# Mutating a nanobody against a Streptomyces activator of HSP90 ATPase 1 family protein

A lysine projects from one strand of the target, within reach of two of the nanobody's binding loops. The site around it consists of strand and helix residues and carries several more positive charges. The target is an activator of HSP90 ATPase 1 family protein from Streptomyces, possibly a single domain of it. All structures and binding outcomes here are computed predictions, and none has been tested by experiment.

Target sequence: MPVGLTQDAGWEIGVSKTLPLPVAVVWDFLMSPEGLSLWLGPGAALPAEGDAALRSLRPRDRVRLSYGETVLQVAVSPAGDGRTVLRFHQEHMESAEERERQRAHWKGVMATIVRRVGE

Starting nanobody: QVQLQESGGGLVQAGGSLRLSCAASERTSDFEAMGWFRQGPGKEREFAAAILQIGGTTYYADSVKGRFTISRDNDKNTVYLQMNSLKPDDTAVYYCAAIDILDDGQPRDPGEYDYWGQGTQVTVSS

Numbering runs sequentially along each chain and follows no antibody scheme. The lysine is target K17, which the binder meets with D30 and E32 of CDR1 and D100 of CDR3. The rest of CDR3 extends along the target's G14 to S16 and across to helical R103 and K107. Each variant is made from, and compared with, the working design, the best one up to that point.

## I101V and G111K

Together, I101V and G111K are predicted to reduce affinity. Both lie in CDR3, where I101 rests against target V15, K107, M110 and A111, and the G111 backbone hydrogen-bonds to target R103. Valine offers less nonpolar surface, and lysine brings positive charge toward an arginine. Either could be responsible, but the variant cannot be placed reliably on the target. The starting design stays.

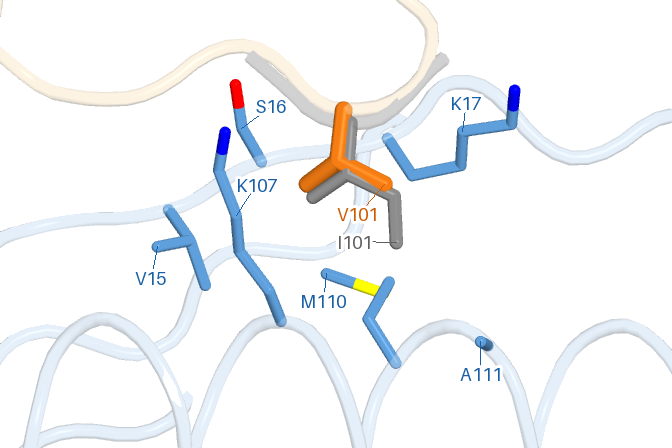
I101V near target V15, K107, M110 and A111, with the old side chain gray, the new one orange and target residues blue. In every panel, a dashed line is a polar contact in that particular model; the text counts only contacts that most of the models share.

## E32W

Predicted binding after E32W is much weaker. In CDR1, glutamate forms a salt bridge with target K17, hydrogen-bonds to the backbone and side chain of target T18, and lies against both residues. Tryptophan is bulky and uncharged, so it probably cannot reproduce this polar fit. No dependable binding geometry emerges, and the mutation is dropped.

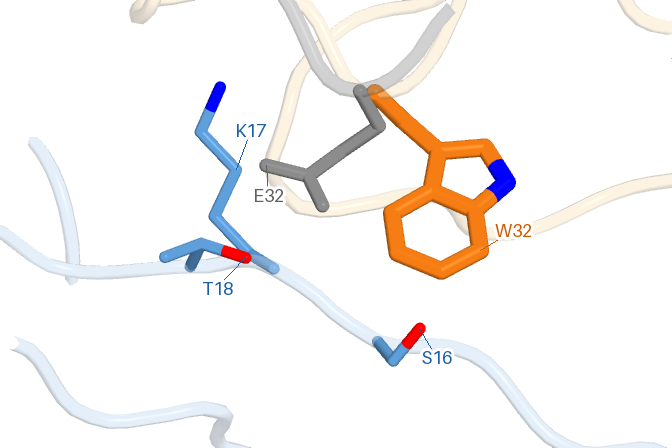
E32W laid onto the earlier design's pose, beside target S16, K17 and T18.

## E32F and I54R

The computed verdict on E32F with I54R is greatly reduced binding. Phenylalanine has no group to replace the glutamate's bonds to target K17 and T18. In CDR2, I54 only grazes target T18 and A79, and arginine would add positive charge near an already basic site. The complex is too uncertain to read and the effects cannot be separated, so neither mutation is kept.

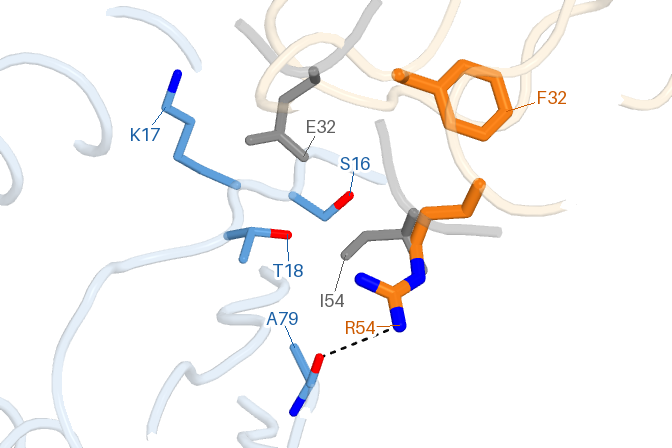
E32F and I54R with target S16, K17, T18 and A79.

## D30S

D30S is a probable large improvement in predicted binding. This CDR1 position hydrogen-bonds to target K17 through its backbone, and serine preserves that bond. The only new feature noted is that binder R27 comes near target K17, a normally unfavorable pairing of like charges. The contacts therefore do not explain the gain. D30S joins the working design.

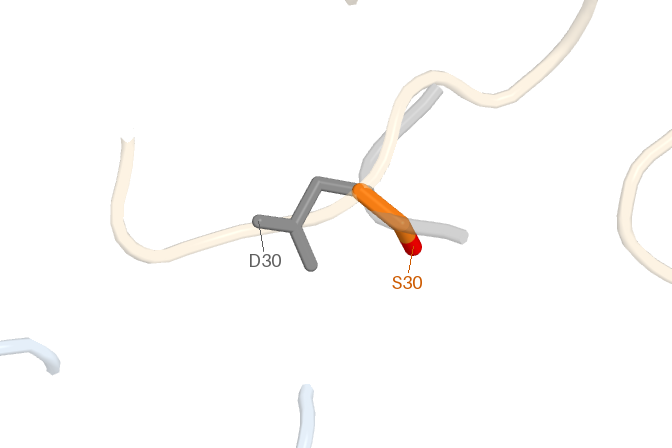
D30S, with no target residue close enough to be drawn.

## P110E

P110E is predicted to be roughly affinity-neutral. Neither proline nor glutamate makes lasting contact with the target from this CDR3 position. An extra negative charge apparently offers little without a partner, even against a basic site. The working design keeps proline.

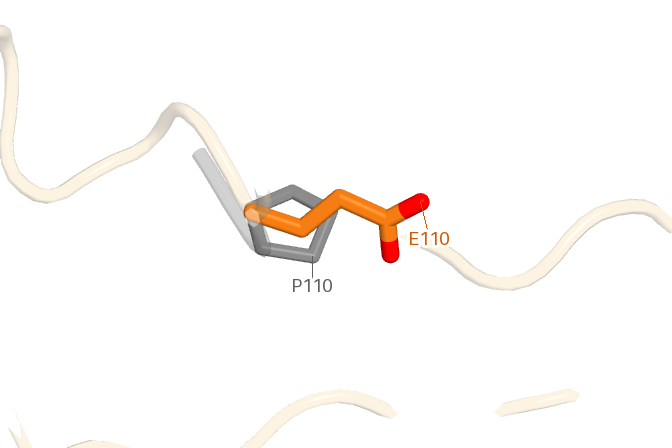
P110E, with no target residue near enough to appear.

## D103N

Modelled binding after D103N is weaker. In the working design, this CDR3 aspartate lies against target R103 and forms a salt bridge with it. Asparagine keeps a hydrogen bond to the arginine and touches target V15, but has no charge. Since the two side chains are similar in size, the lost electrostatic attraction is the likely cause. Aspartate is retained.

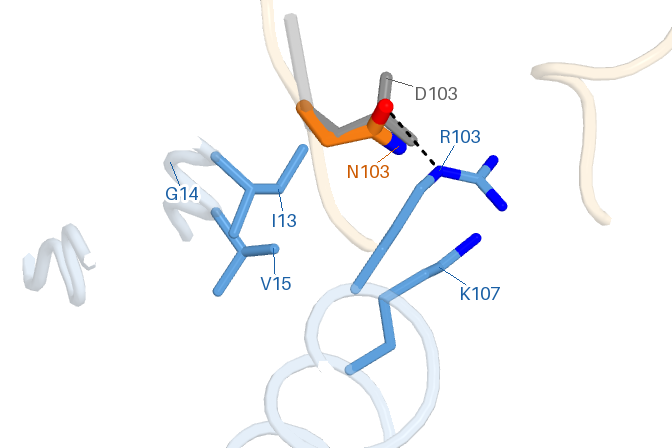
D103N among target I13, G14, V15, R103 and K107.

## E32N and D104S

The prediction for E32N with D104S is sharply reduced binding. Asparagine is shorter than E32 and cannot form its salt bridge to target K17. In CDR3, D104 pairs with target R87 and hydrogen-bonds to the backbone of target G14, and serine removes that charge as well. Losing anchors at opposite ends of the strand could explain why the model finds no trustworthy arrangement, though each mutation's share is unknown. Both are discarded.

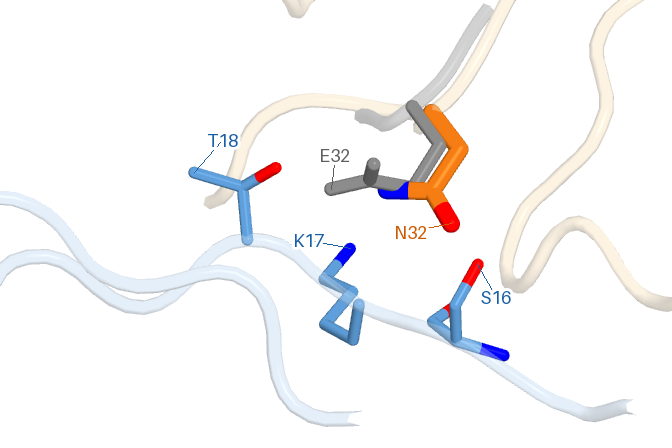
E32N beside target S16, K17 and T18.

## D100S and E112Q

D100S with E112Q is a probable severe impairment of predicted binding. Each removes an acid from CDR3. S100 keeps the backbone hydrogen bond to target K17 but loses the salt bridge. Q112 gives up a salt bridge to target R103 and merely brushes that residue and target K107. Binder R27 moves away from target K17, which evidently does not compensate. The working design is unchanged.

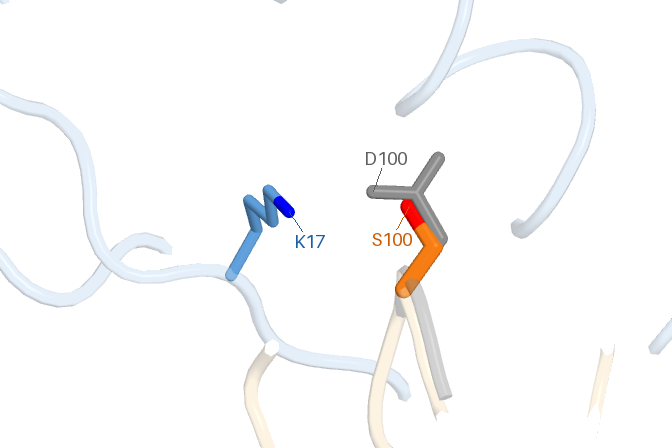
D100S next to target K17.

## L102I and D104E

The combination of L102I and D104E is expected to reduce affinity substantially. In CDR3, I102 preserves the backbone pairing with target S16 and adds close contact with it. E104 retains the salt bridge to target R87 and bonds to target G14 backbone to backbone, but it also approaches target E12. Repulsion between the glutamates may contribute, as may a branched isoleucine straining the loop. Neither is isolated, and neither is carried forward.

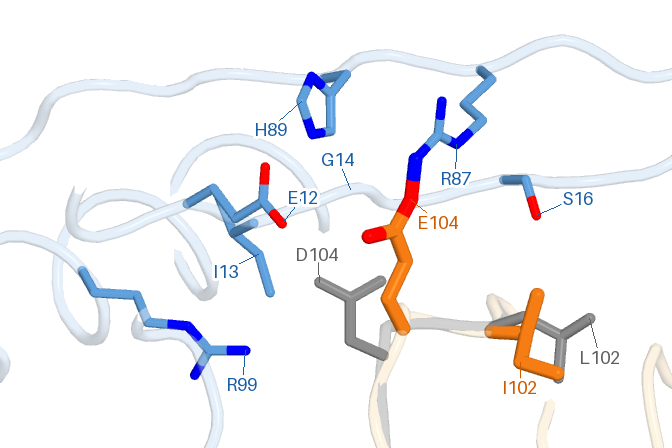
L102I and D104E with target E12, I13, G14, S16, R87, H89 and R99.

## I101T and G111S

Computed binding after I101T and G111S is weaker. Threonine touches target V15, K107 and M110 and gains a backbone hydrogen bond to K107, but loses the isoleucine's contact with target A111. S111 forms a backbone hydrogen bond to target R103, which glycine only skims in the working design. A smaller, polar side chain in a largely nonpolar patch is a plausible cost, although the pair leaves this unproven. The variant is set aside.

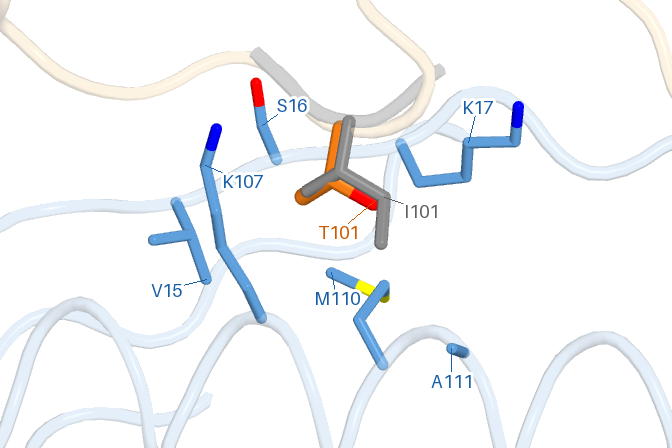
I101T near target V15, K107, M110 and A111.

## I101P

The computed verdict on I101P is greatly reduced binding. Isoleucine reaches target K107, M110 and A111, whereas proline is compact and constrains the backbone just before binder L102 pairs with the target strand. The variant has no well-defined placement, so lost packing and a distorted loop both remain possible causes. Isoleucine stays.

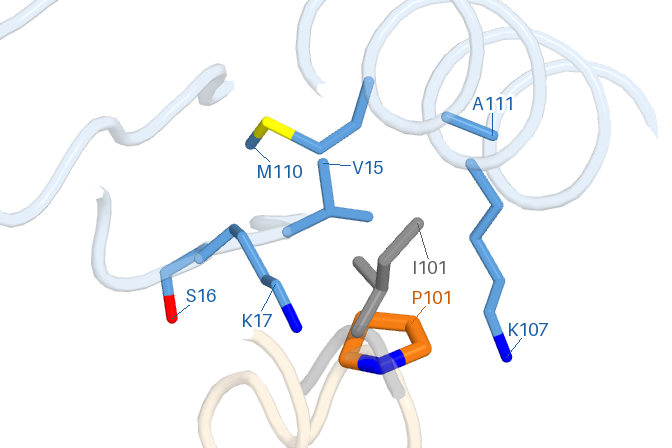
I101P laid onto the earlier design's pose, near target V15, K107, M110 and A111.

## S29A and F31L

S29A with F31L is a probable impairment of predicted binding. In CDR1, alanine loses the serine's faint contacts with target K17 and V114, while leucine gains a faint one with K17 that phenylalanine lacks. Binder R27 also withdraws from that lysine. These small shifts do not clearly account for the result, and both mutations are dropped.

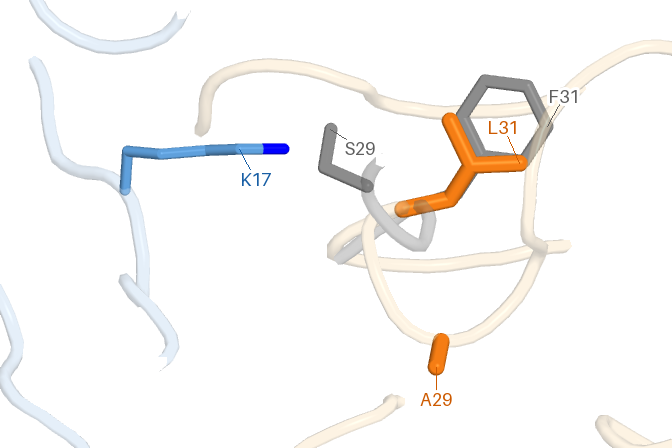
S29A and F31L near target K17, with the old binder laid onto the new pose.

## D100S

On its own, D100S is predicted to reduce affinity greatly. The backbone hydrogen bond to target K17 again survives while the salt bridge disappears. Binder D103 gains close contact and a salt bridge with target K107, and binder R27 leaves K17, yet neither makes up the difference. The charge at position 100 thus appears central, and its loss could by itself explain the earlier result with E112Q. Aspartate remains.

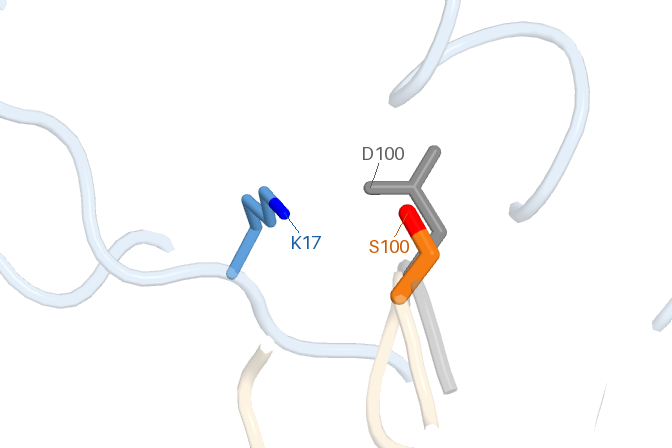
The single mutation D100S beside target K17.

## Q53P

Predicted binding after Q53P is weaker. This CDR2 glutamine hydrogen-bonds to target R83, whereas proline makes no persistent contact. Binder R27 also moves away from target K17. The missing hydrogen bond is the simplest explanation, though proline may additionally reshape the loop. Glutamine is kept.

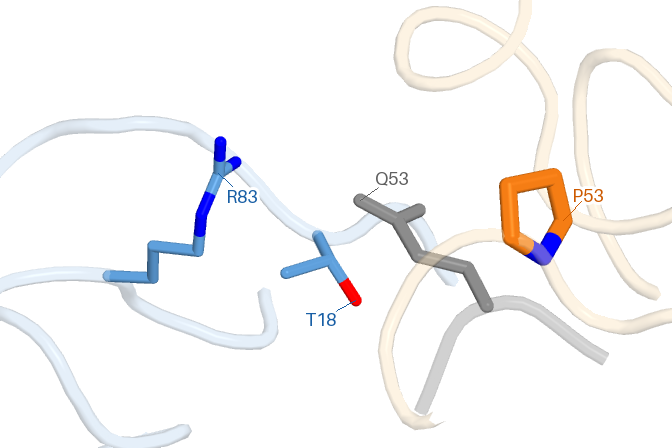
Q53P with target T18 and R83.

## D103E and G111S

The prediction for D103E with G111S is improved binding. Glutamate keeps the aspartate's contact and salt bridge with target R103 and also pairs with target K107, as its greater length might allow. S111 again makes a backbone hydrogen bond to target R103. Elsewhere, binder R27 leaves target K17, and binder D104 loses a hydrogen bond to the target G14 backbone. Fuller engagement of the basic helix probably helps, but neither mutation can take sole credit. Both enter the working design.

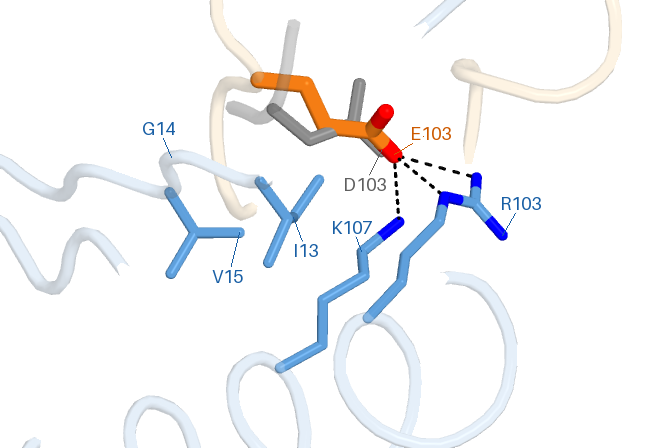
D103E among target I13, G14, V15, R103 and K107.

## F31L and M34V

F31L with M34V is a probable wash for predicted binding. Neither CDR1 position holds a steady contact with the target before or after, so these hydrophobic exchanges seem to be tolerated. This hints that S29A is the costlier partner in the earlier F31L variant, although the background differs. The working design stands.

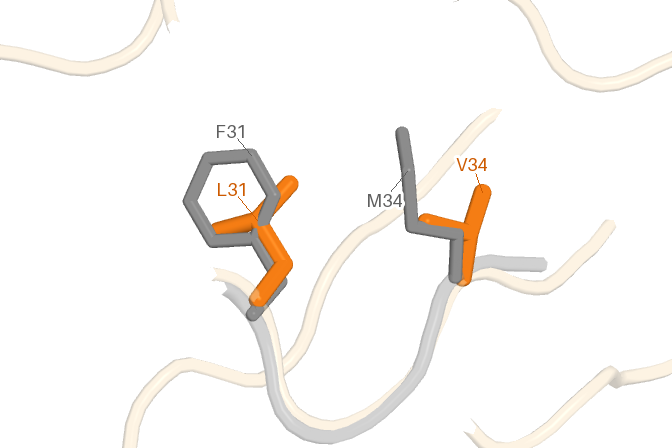
F31L and M34V, with no target residue close enough to be shown.

## L102H and S111T

Together, L102H and S111T are expected to reduce affinity. H102 keeps the backbone pairing with target S16, and T111 keeps the backbone hydrogen bond to target R103. Binder R27 returns to the vicinity of target K17, but that also accompanies the favorable D30S mutation. The contacts leave the decline unexplained, and the pair is not adopted.

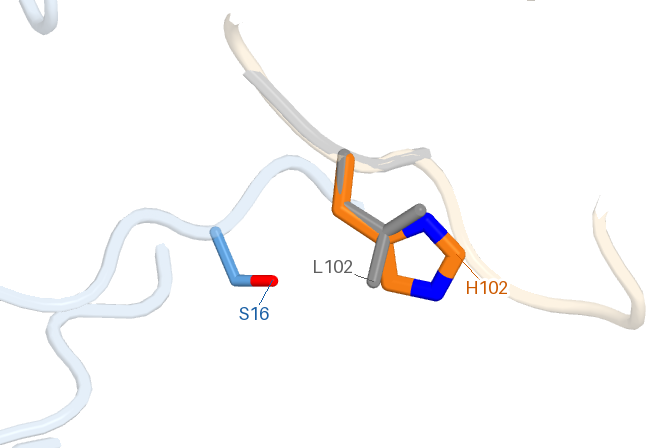
L102H beside target S16.

## E32Q

Modelled binding after E32Q is weaker. Glutamine still lies against target K17 and hydrogen-bonds to the target T18 backbone, but loses the salt bridge and the other contacts with T18. Binder E103 gains close contact with target K107 without offsetting this. Because glutamine nearly matches glutamate in shape, the result points to the carboxylate itself, consistent with every other replacement at position 32. Glutamate stays.

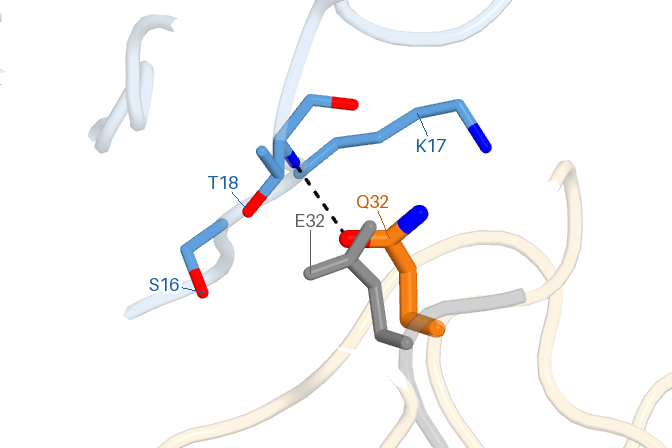
E32Q beside target S16, K17 and T18.

## The resulting design

The best design overall carries D30S, D103E and G111S. Its predicted binding is far better than that of the starting nanobody, and its interface is modelled with confidence.

Final nanobody: QVQLQESGGGLVQAGGSLRLSCAASERTSSFEAMGWFRQGPGKEREFAAAILQIGGTTYYADSVKGRFTISRDNDKNTVYLQMNSLKPDDTAVYYCAAIDILEDGQPRDPSEYDYWGQGTQVTVSS

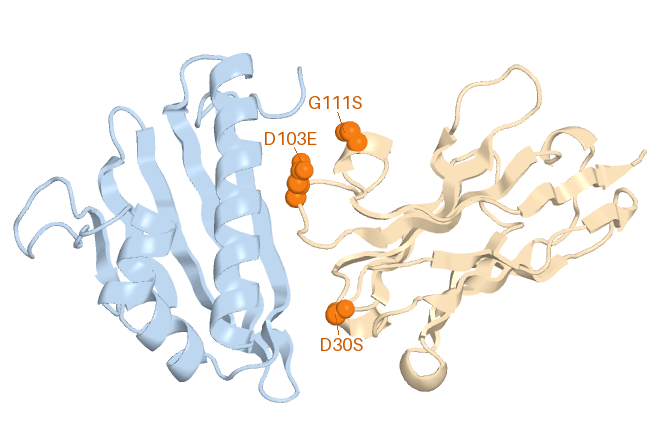
The whole final complex, with the target pale blue, the binder pale orange and side chains that differ from the start as orange spheres.

## What this target wants from a binder

The predictions favor acids placed directly against the target's basic residues. Binder E32 and D100 pair with target K17, and neutralizing either is costly. Binder position 103 also favors an acid, with glutamate spanning target R103 and K107 in a design that includes S111. Binder D104 pairs with target R87, and D114 with target K107, although D104 is never mutated alone and D114 is untested. Negative charge is not helpful everywhere: it adds nothing evident at position 110, and serine is strongly preferred to aspartate at position 30.

Between these charges, the models favor isoleucine at binder position 101, against target V15, M110, A111 and the side chain of K107. They also favor a CDR3 backbone that pairs with target G14 and S16, with leucine at position 102 in the best design, and a CDR2 glutamine at position 53, which can hydrogen-bond to target R83.

The predictions argue against aromatic or neutral residues at binder position 32, loss of charge at 100 or 103, and proline at 53 or 101. Evidence from paired mutations also suggests caution with smaller side chains at 101, replacements at 102, and a longer acid at 104 that approaches target E12.